Engineer: The target is a Streptomyces hydroxylacyl-CoA dehydrogenase: MAPPNAPRGHPVTSDSIAPVATPFETPFDTPDTAVDIALYHDIQQFYVRQMHAGDGGDFTAWAASFTEDAVFVSNGLPAPVAGRAAIDAATRAGAAARAERGATHRHVVTMLDVRPKGEHRAEARSYVLVVEAIRGGATTVHVSTVCEDRLVLREGRWLVEERRVTRDDRPKRTSA

The starting design is a 70-residue minibinder: SDEDDEEDEEDLEELLEALQFFLGVIKNMRKRLGDEEVKKLPDFRRFLRNFLAYLRRYEERRERRRARRQ

How does it sit?

Analyst: Its first and third helices cover the target's L77 to G83 loop and the alanine-rich helix that follows. Binder A18, F21, F22 and Y54 surround target P78, while binder R32 forms a salt bridge with target D88. All structures, gains, losses and ties here are computed estimates, not measurements.

Engineer: What about F to H at position 22 and Y to H at 54?

Analyst: The variant underperforms in silico. Both original rings rest against target P78, which may suit polar histidine less, but no reliable pose emerges to check this.

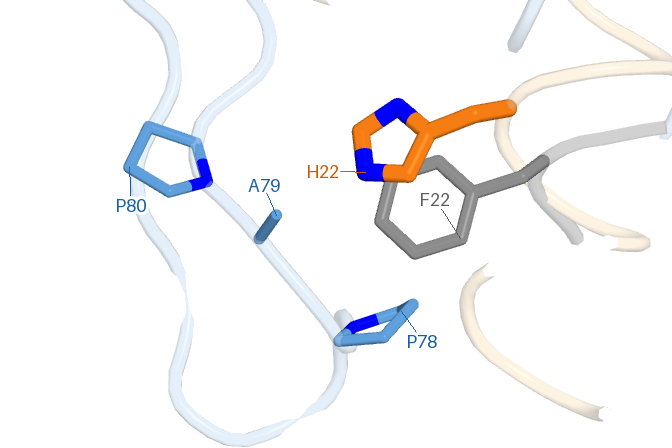
F to H at 22 near target P78 to P80, with the old side chain gray, the new orange and target residues blue. The close-ups each come from a single predicted structure, whose polar contacts are dashed; a bond that most other predictions lack is treated as absent in the text.

Engineer: L to Y at position 41 and R to F at 46?

Analyst: Predicted affinity falls. Binder L41 grazes target A85, and binder R46 meets target A82. The new rings cannot be placed with confidence, leaving the cause unclear.

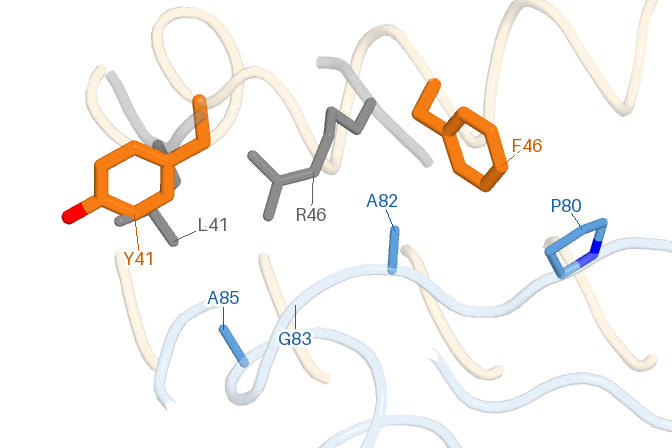
R to F at 46 and L to Y at 41, near target A82 and A85.

Engineer: V to Y at position 25 and R to F at 57?

Analyst: This comes out behind the start in the prediction, with an uncertain pose. Tyrosine may crowd target A90, where valine fits, and phenylalanine's side chain cannot reproduce arginine's hydrogen bond to the target's P78 backbone.

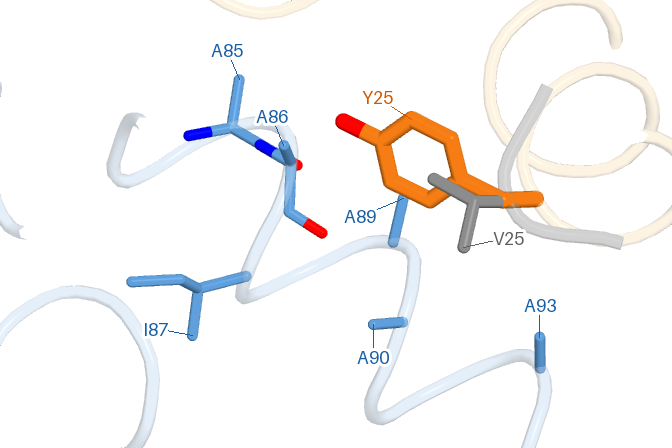
V to Y at 25, overlaid on the earlier pose near target A89 and A90.

Engineer: F to I at position 22 and Y to F at 54?

Analyst: These mutations are expected to reduce affinity. Both replace neighbours of target P78 with nonpolar residues, so hydrophobicity alone seems insufficient, though the new contacts are unresolved.

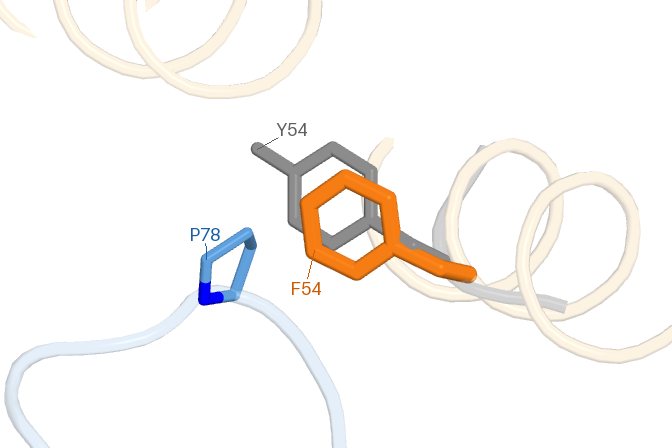
Y to F at 54, overlaid on the earlier pose beside target P78.

Engineer: F to L at position 21, R to H at 32, D to E at 43 and Y to K at 54?

Analyst: They are predicted to destabilize the complex, so the start stays. They alter loop packing, the salt bridge and binder D43's hydrogen bonds to the target's R84 and A85 backbone. No dependable pose shows which matters.

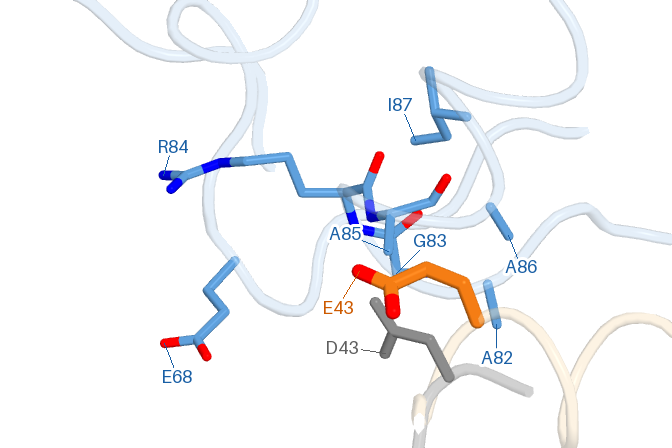
D to E at 43, overlaid on the earlier pose near target R84 and A85.

Engineer: L to Y at position 33 and A to G at 53?

Analyst: Predicted affinity rises sharply, making this the best design so far. Neither original residue steadily contacts the target, and the tyrosine only brushes target A85. Binder E17 gains a salt bridge to target R170, while binder R57 loses its backbone bond. These changes hardly explain so large a gain.

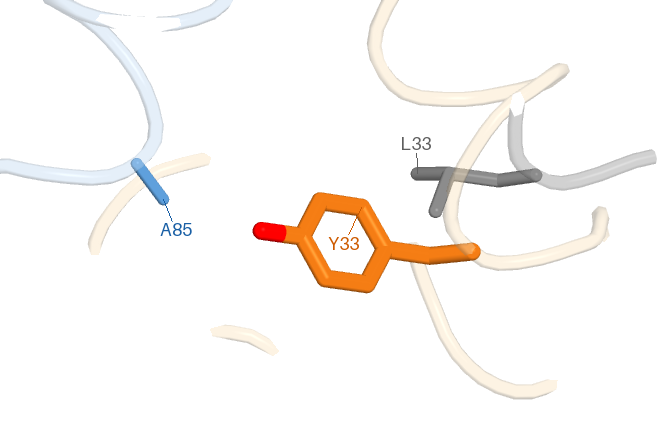
L to Y at 33 beside target A85.

Engineer: A to L at position 18 and R to L at 45?

Analyst: The pair underperforms badly in silico. Position 18 still meets target P78, and 45 stays off the interface, but the binder shifts and loses its E17 salt bridge. Extra bulk at 18 may displace it.

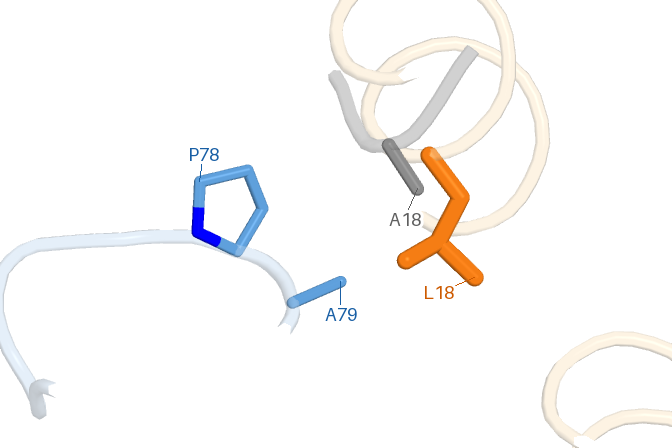
A to L at 18 near target P78, with the old binder overlaid on the new pose.

Engineer: F to W at position 21, L to F at 23, N to E at 28 and N to F at 50?

Analyst: This outperforms in silico and becomes the best design so far. In a shifted pose, the larger ring at 21 trades target A90 for A79. Binder F50 exchanges a backbone hydrogen bond for packing against target P80 and A82. Position 28 keeps its partners, and 23 has none. Broader loop coverage may help, but no mutation is isolated.

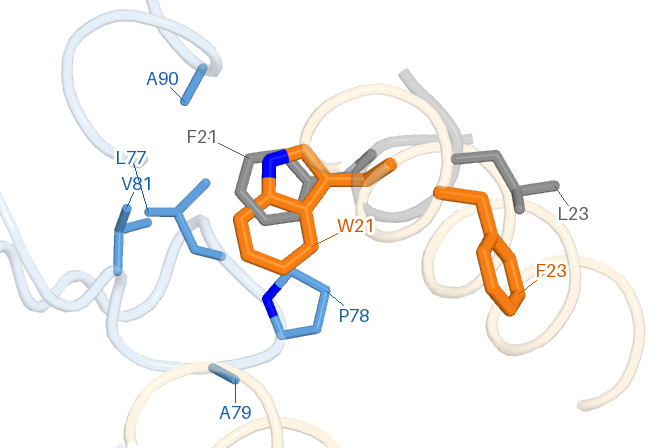
F to W at 21 and L to F at 23, with target L77 to A79 and V81.

Engineer: R to H at position 46 and R to K at 57?

Analyst: Predicted affinity is about level, so neither is kept. Histidine preserves the contact with target A82, and lysine gives up only glancing ones.

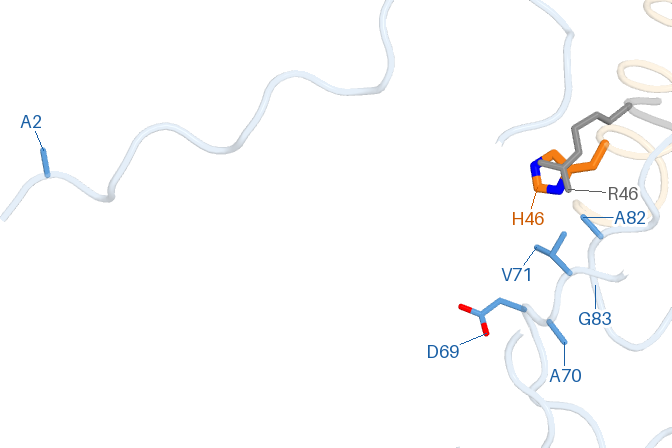
R to H at 46 near target A82 and G83.

Engineer: A to R at position 18 and E to S at 28?

Analyst: Predicted affinity falls steeply. Arginine and serine add hydrogen bonds to the target backbone at G76 and A89, but the pose moves and arginine approaches the likewise positive target R170. As with leucine, size at 18 may be the problem, perhaps compounded by repulsion.

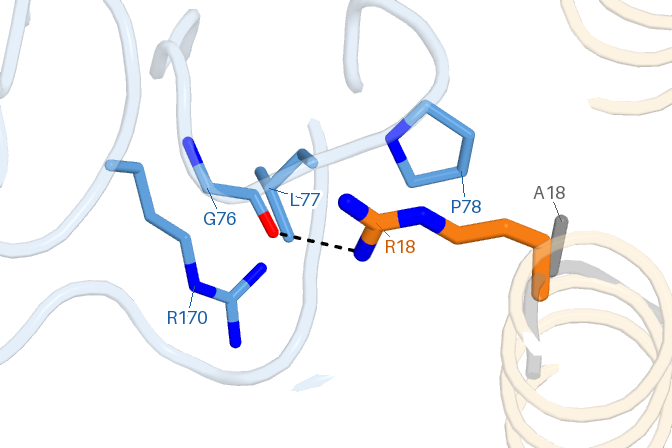
A to R at 18 near target G76 and R170, with the old binder overlaid on the new pose.

Engineer: E to D at position 28 and L to M at 41?

Analyst: The prediction is essentially unchanged, and neither carries forward. The shorter aspartate keeps target A89 but loses target R92, while methionine takes over leucine's contact with target A85.

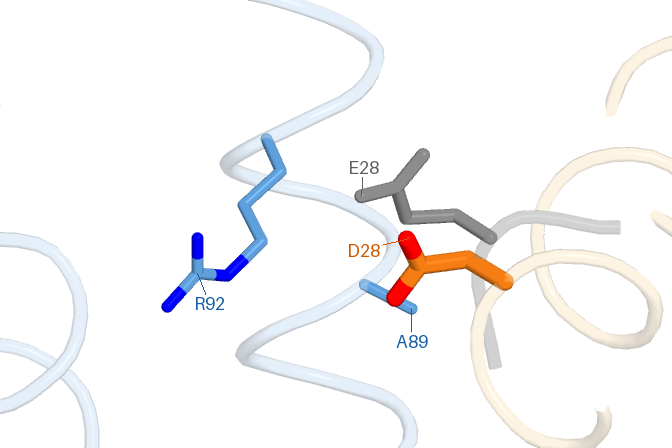
E to D at 28 beside target A89 and R92.

Engineer: R to A at position 32 and F to N at 50?

Analyst: It roughly ties in silico and is set aside. Alanine loses the salt bridge to target D88, while asparagine gives up target A82 and regains its bond to the target's P80 backbone. Either the lost contacts matter little or the changes offset each other.

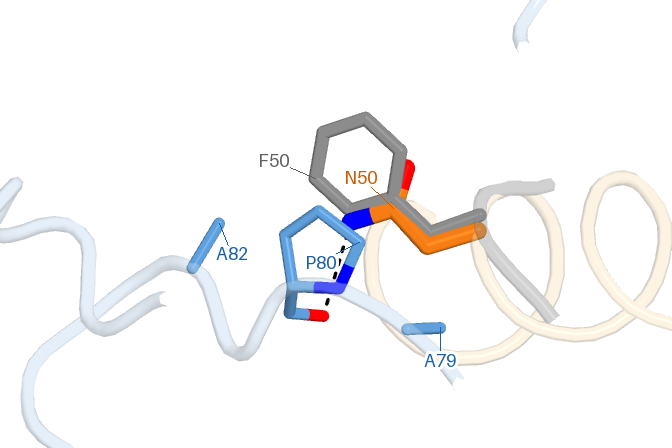
F to N at 50 near target P80, with the old binder overlaid on the new pose.

Engineer: M to I at position 29, D to N at 43, F to W at 47 and F to L at 50?

Analyst: These are predicted to destabilize the complex greatly. Binder F47 nestles among target P80, V81, A82 and A86. Tryptophan keeps only the V81 packing, despite adding a backbone bond, and may be too large. Contacts thin at the other three positions too.

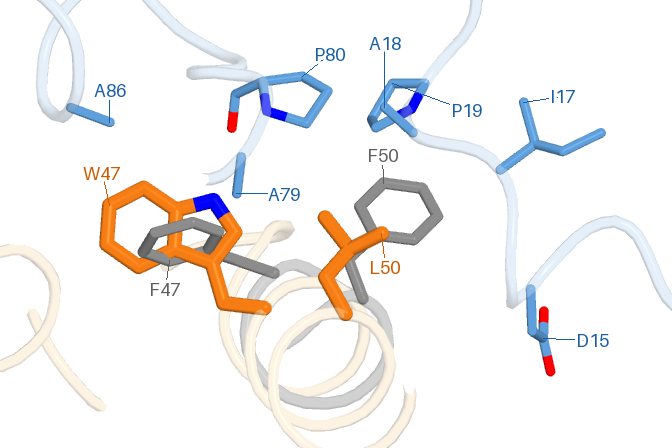
F to L at 50 and F to W at 47 near target A79 and P80, with the old binder overlaid on the new pose.

Engineer: M to L at position 29, R to L at 46, F to S at 47 and F to Y at 50?

Analyst: This comes out far behind in the prediction. Serine bonds to the target's A82 backbone but loses the ring's packing, a plausible cause, since the other three positions retain some nonpolar contact.

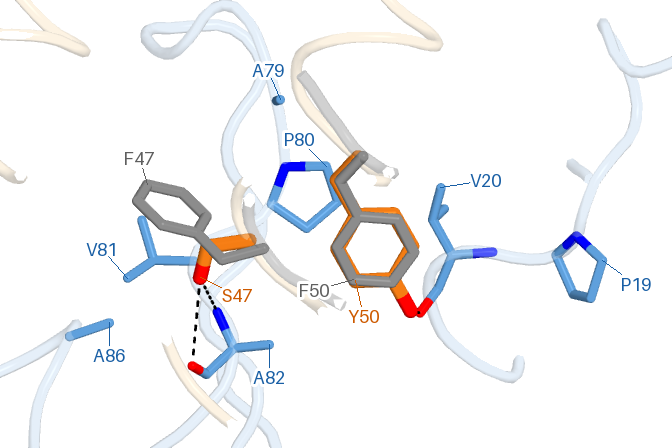
F to Y at 50 and F to S at 47 near target P80 and A82, with the old binder overlaid on the new pose.

Engineer: Y to N at position 54 and R to A at 57?

Analyst: They are expected to reduce affinity substantially. Tyrosine's packing against target P78 becomes a backbone hydrogen bond, and position 57 loses its faint contacts. Aromatic rings stack well on proline, so losing this one may be costly.

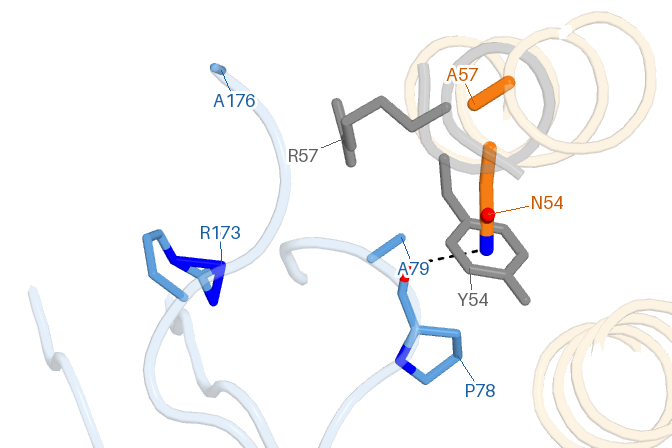
Y to N at 54 and R to A at 57, near target P78 and A176.

Engineer: F to L at position 47 and F to H at 51?

Analyst: The variant underperforms heavily in silico. Leucine only skims target P80 and A86, while position 51 remains marginal. This again suggests that phenylalanine fits 47 particularly well.

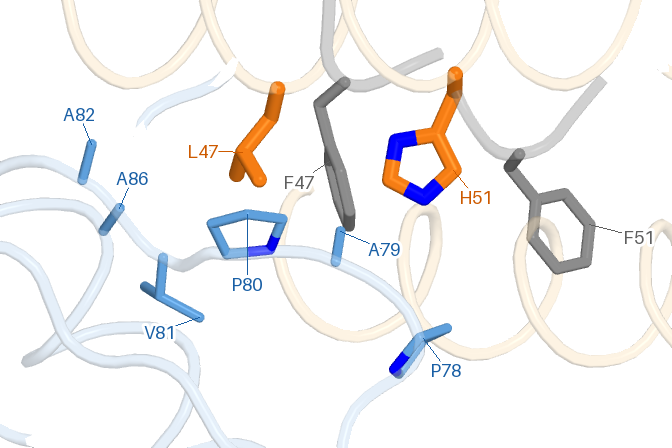
F to L at 47 and F to H at 51, near target P78 to A82 and A86.

Engineer: M to F at position 29 and E to A at 59?

Analyst: The pair is predicted to stabilize the complex and becomes the best design so far. Phenylalanine meets target A85, A86 and A89, as methionine does, and may cover these small side chains more fully. The pose shifts, however, and position 59 could contribute without touching the target.

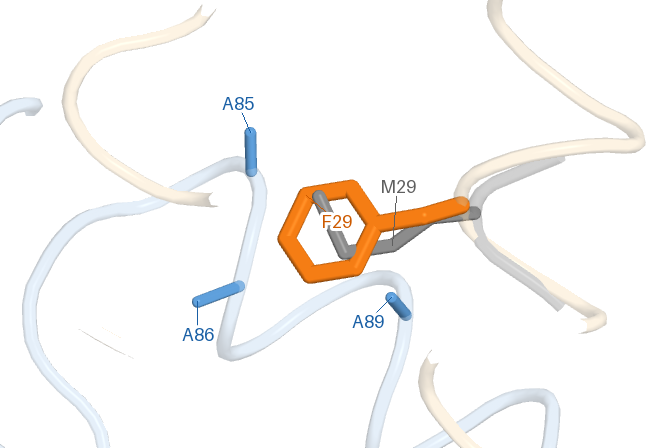
M to F at 29 near target A85, A86 and A89, with the old binder overlaid on the new pose.

Engineer: R to Q at position 32 and R to S at 49?

Analyst: Predicted affinity holds about steady, so neither is adopted. Glutamine replaces the salt bridge to target D88 with a hydrogen bond, perhaps compensating by removing repulsion from target R92. Serine loses arginine's contact with target I17.

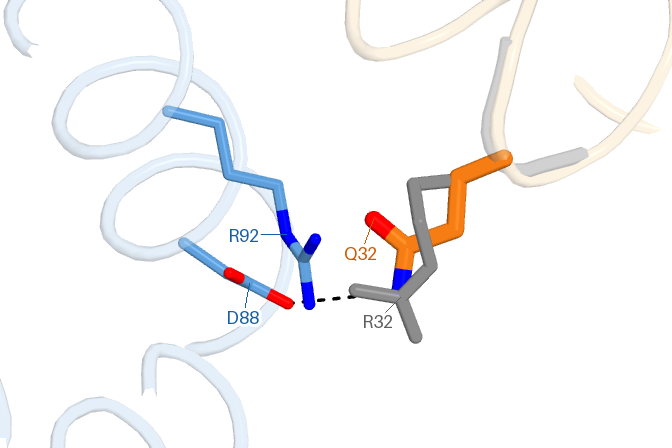
R to Q at 32 beside target D88 and R92.

Engineer: Which design is best overall?

Analyst: The binder carrying W21, F23, E28, F29, Y33, F50, G53 and A59 comes out far ahead of the start in the prediction, with a confidently modelled interface: SDEDDEEDEEDLEELLEALQWFFGVIKEFRKRYGDEEVKKLPDFRRFLRFFLGYLRRYAERRERRRARRQ

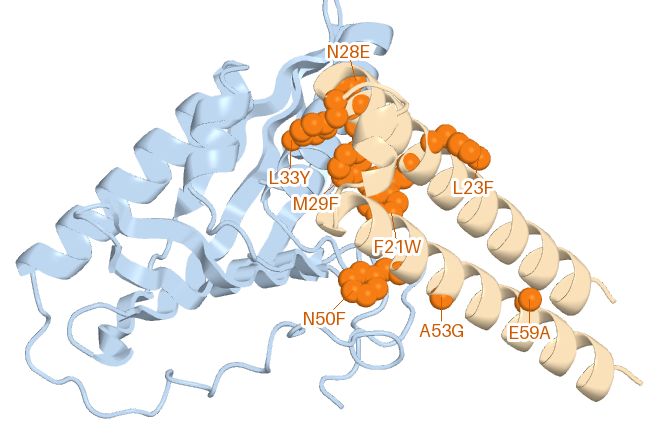
The final complex, with the target pale blue, the binder pale orange and mutated side chains as orange spheres.

Engineer: What does this target want from a binder?

Analyst: The predictions favor aromatic coverage of the target's proline-containing loop by binder W21, F50, F51 and Y54, with a small residue at 18. They favor nonpolar binder V25 and F29 against the target's helical alanines, with binder D43 bonding to the backbone at that helix's start. Phenylalanine at 47 looks worth keeping, although it is not among the final contacts and is never changed alone. The salt bridge at 32 appears negotiable. They disfavor bulk at 18 and trading the rings at 47 or 54 for polar side chains, even when a hydrogen bond is gained.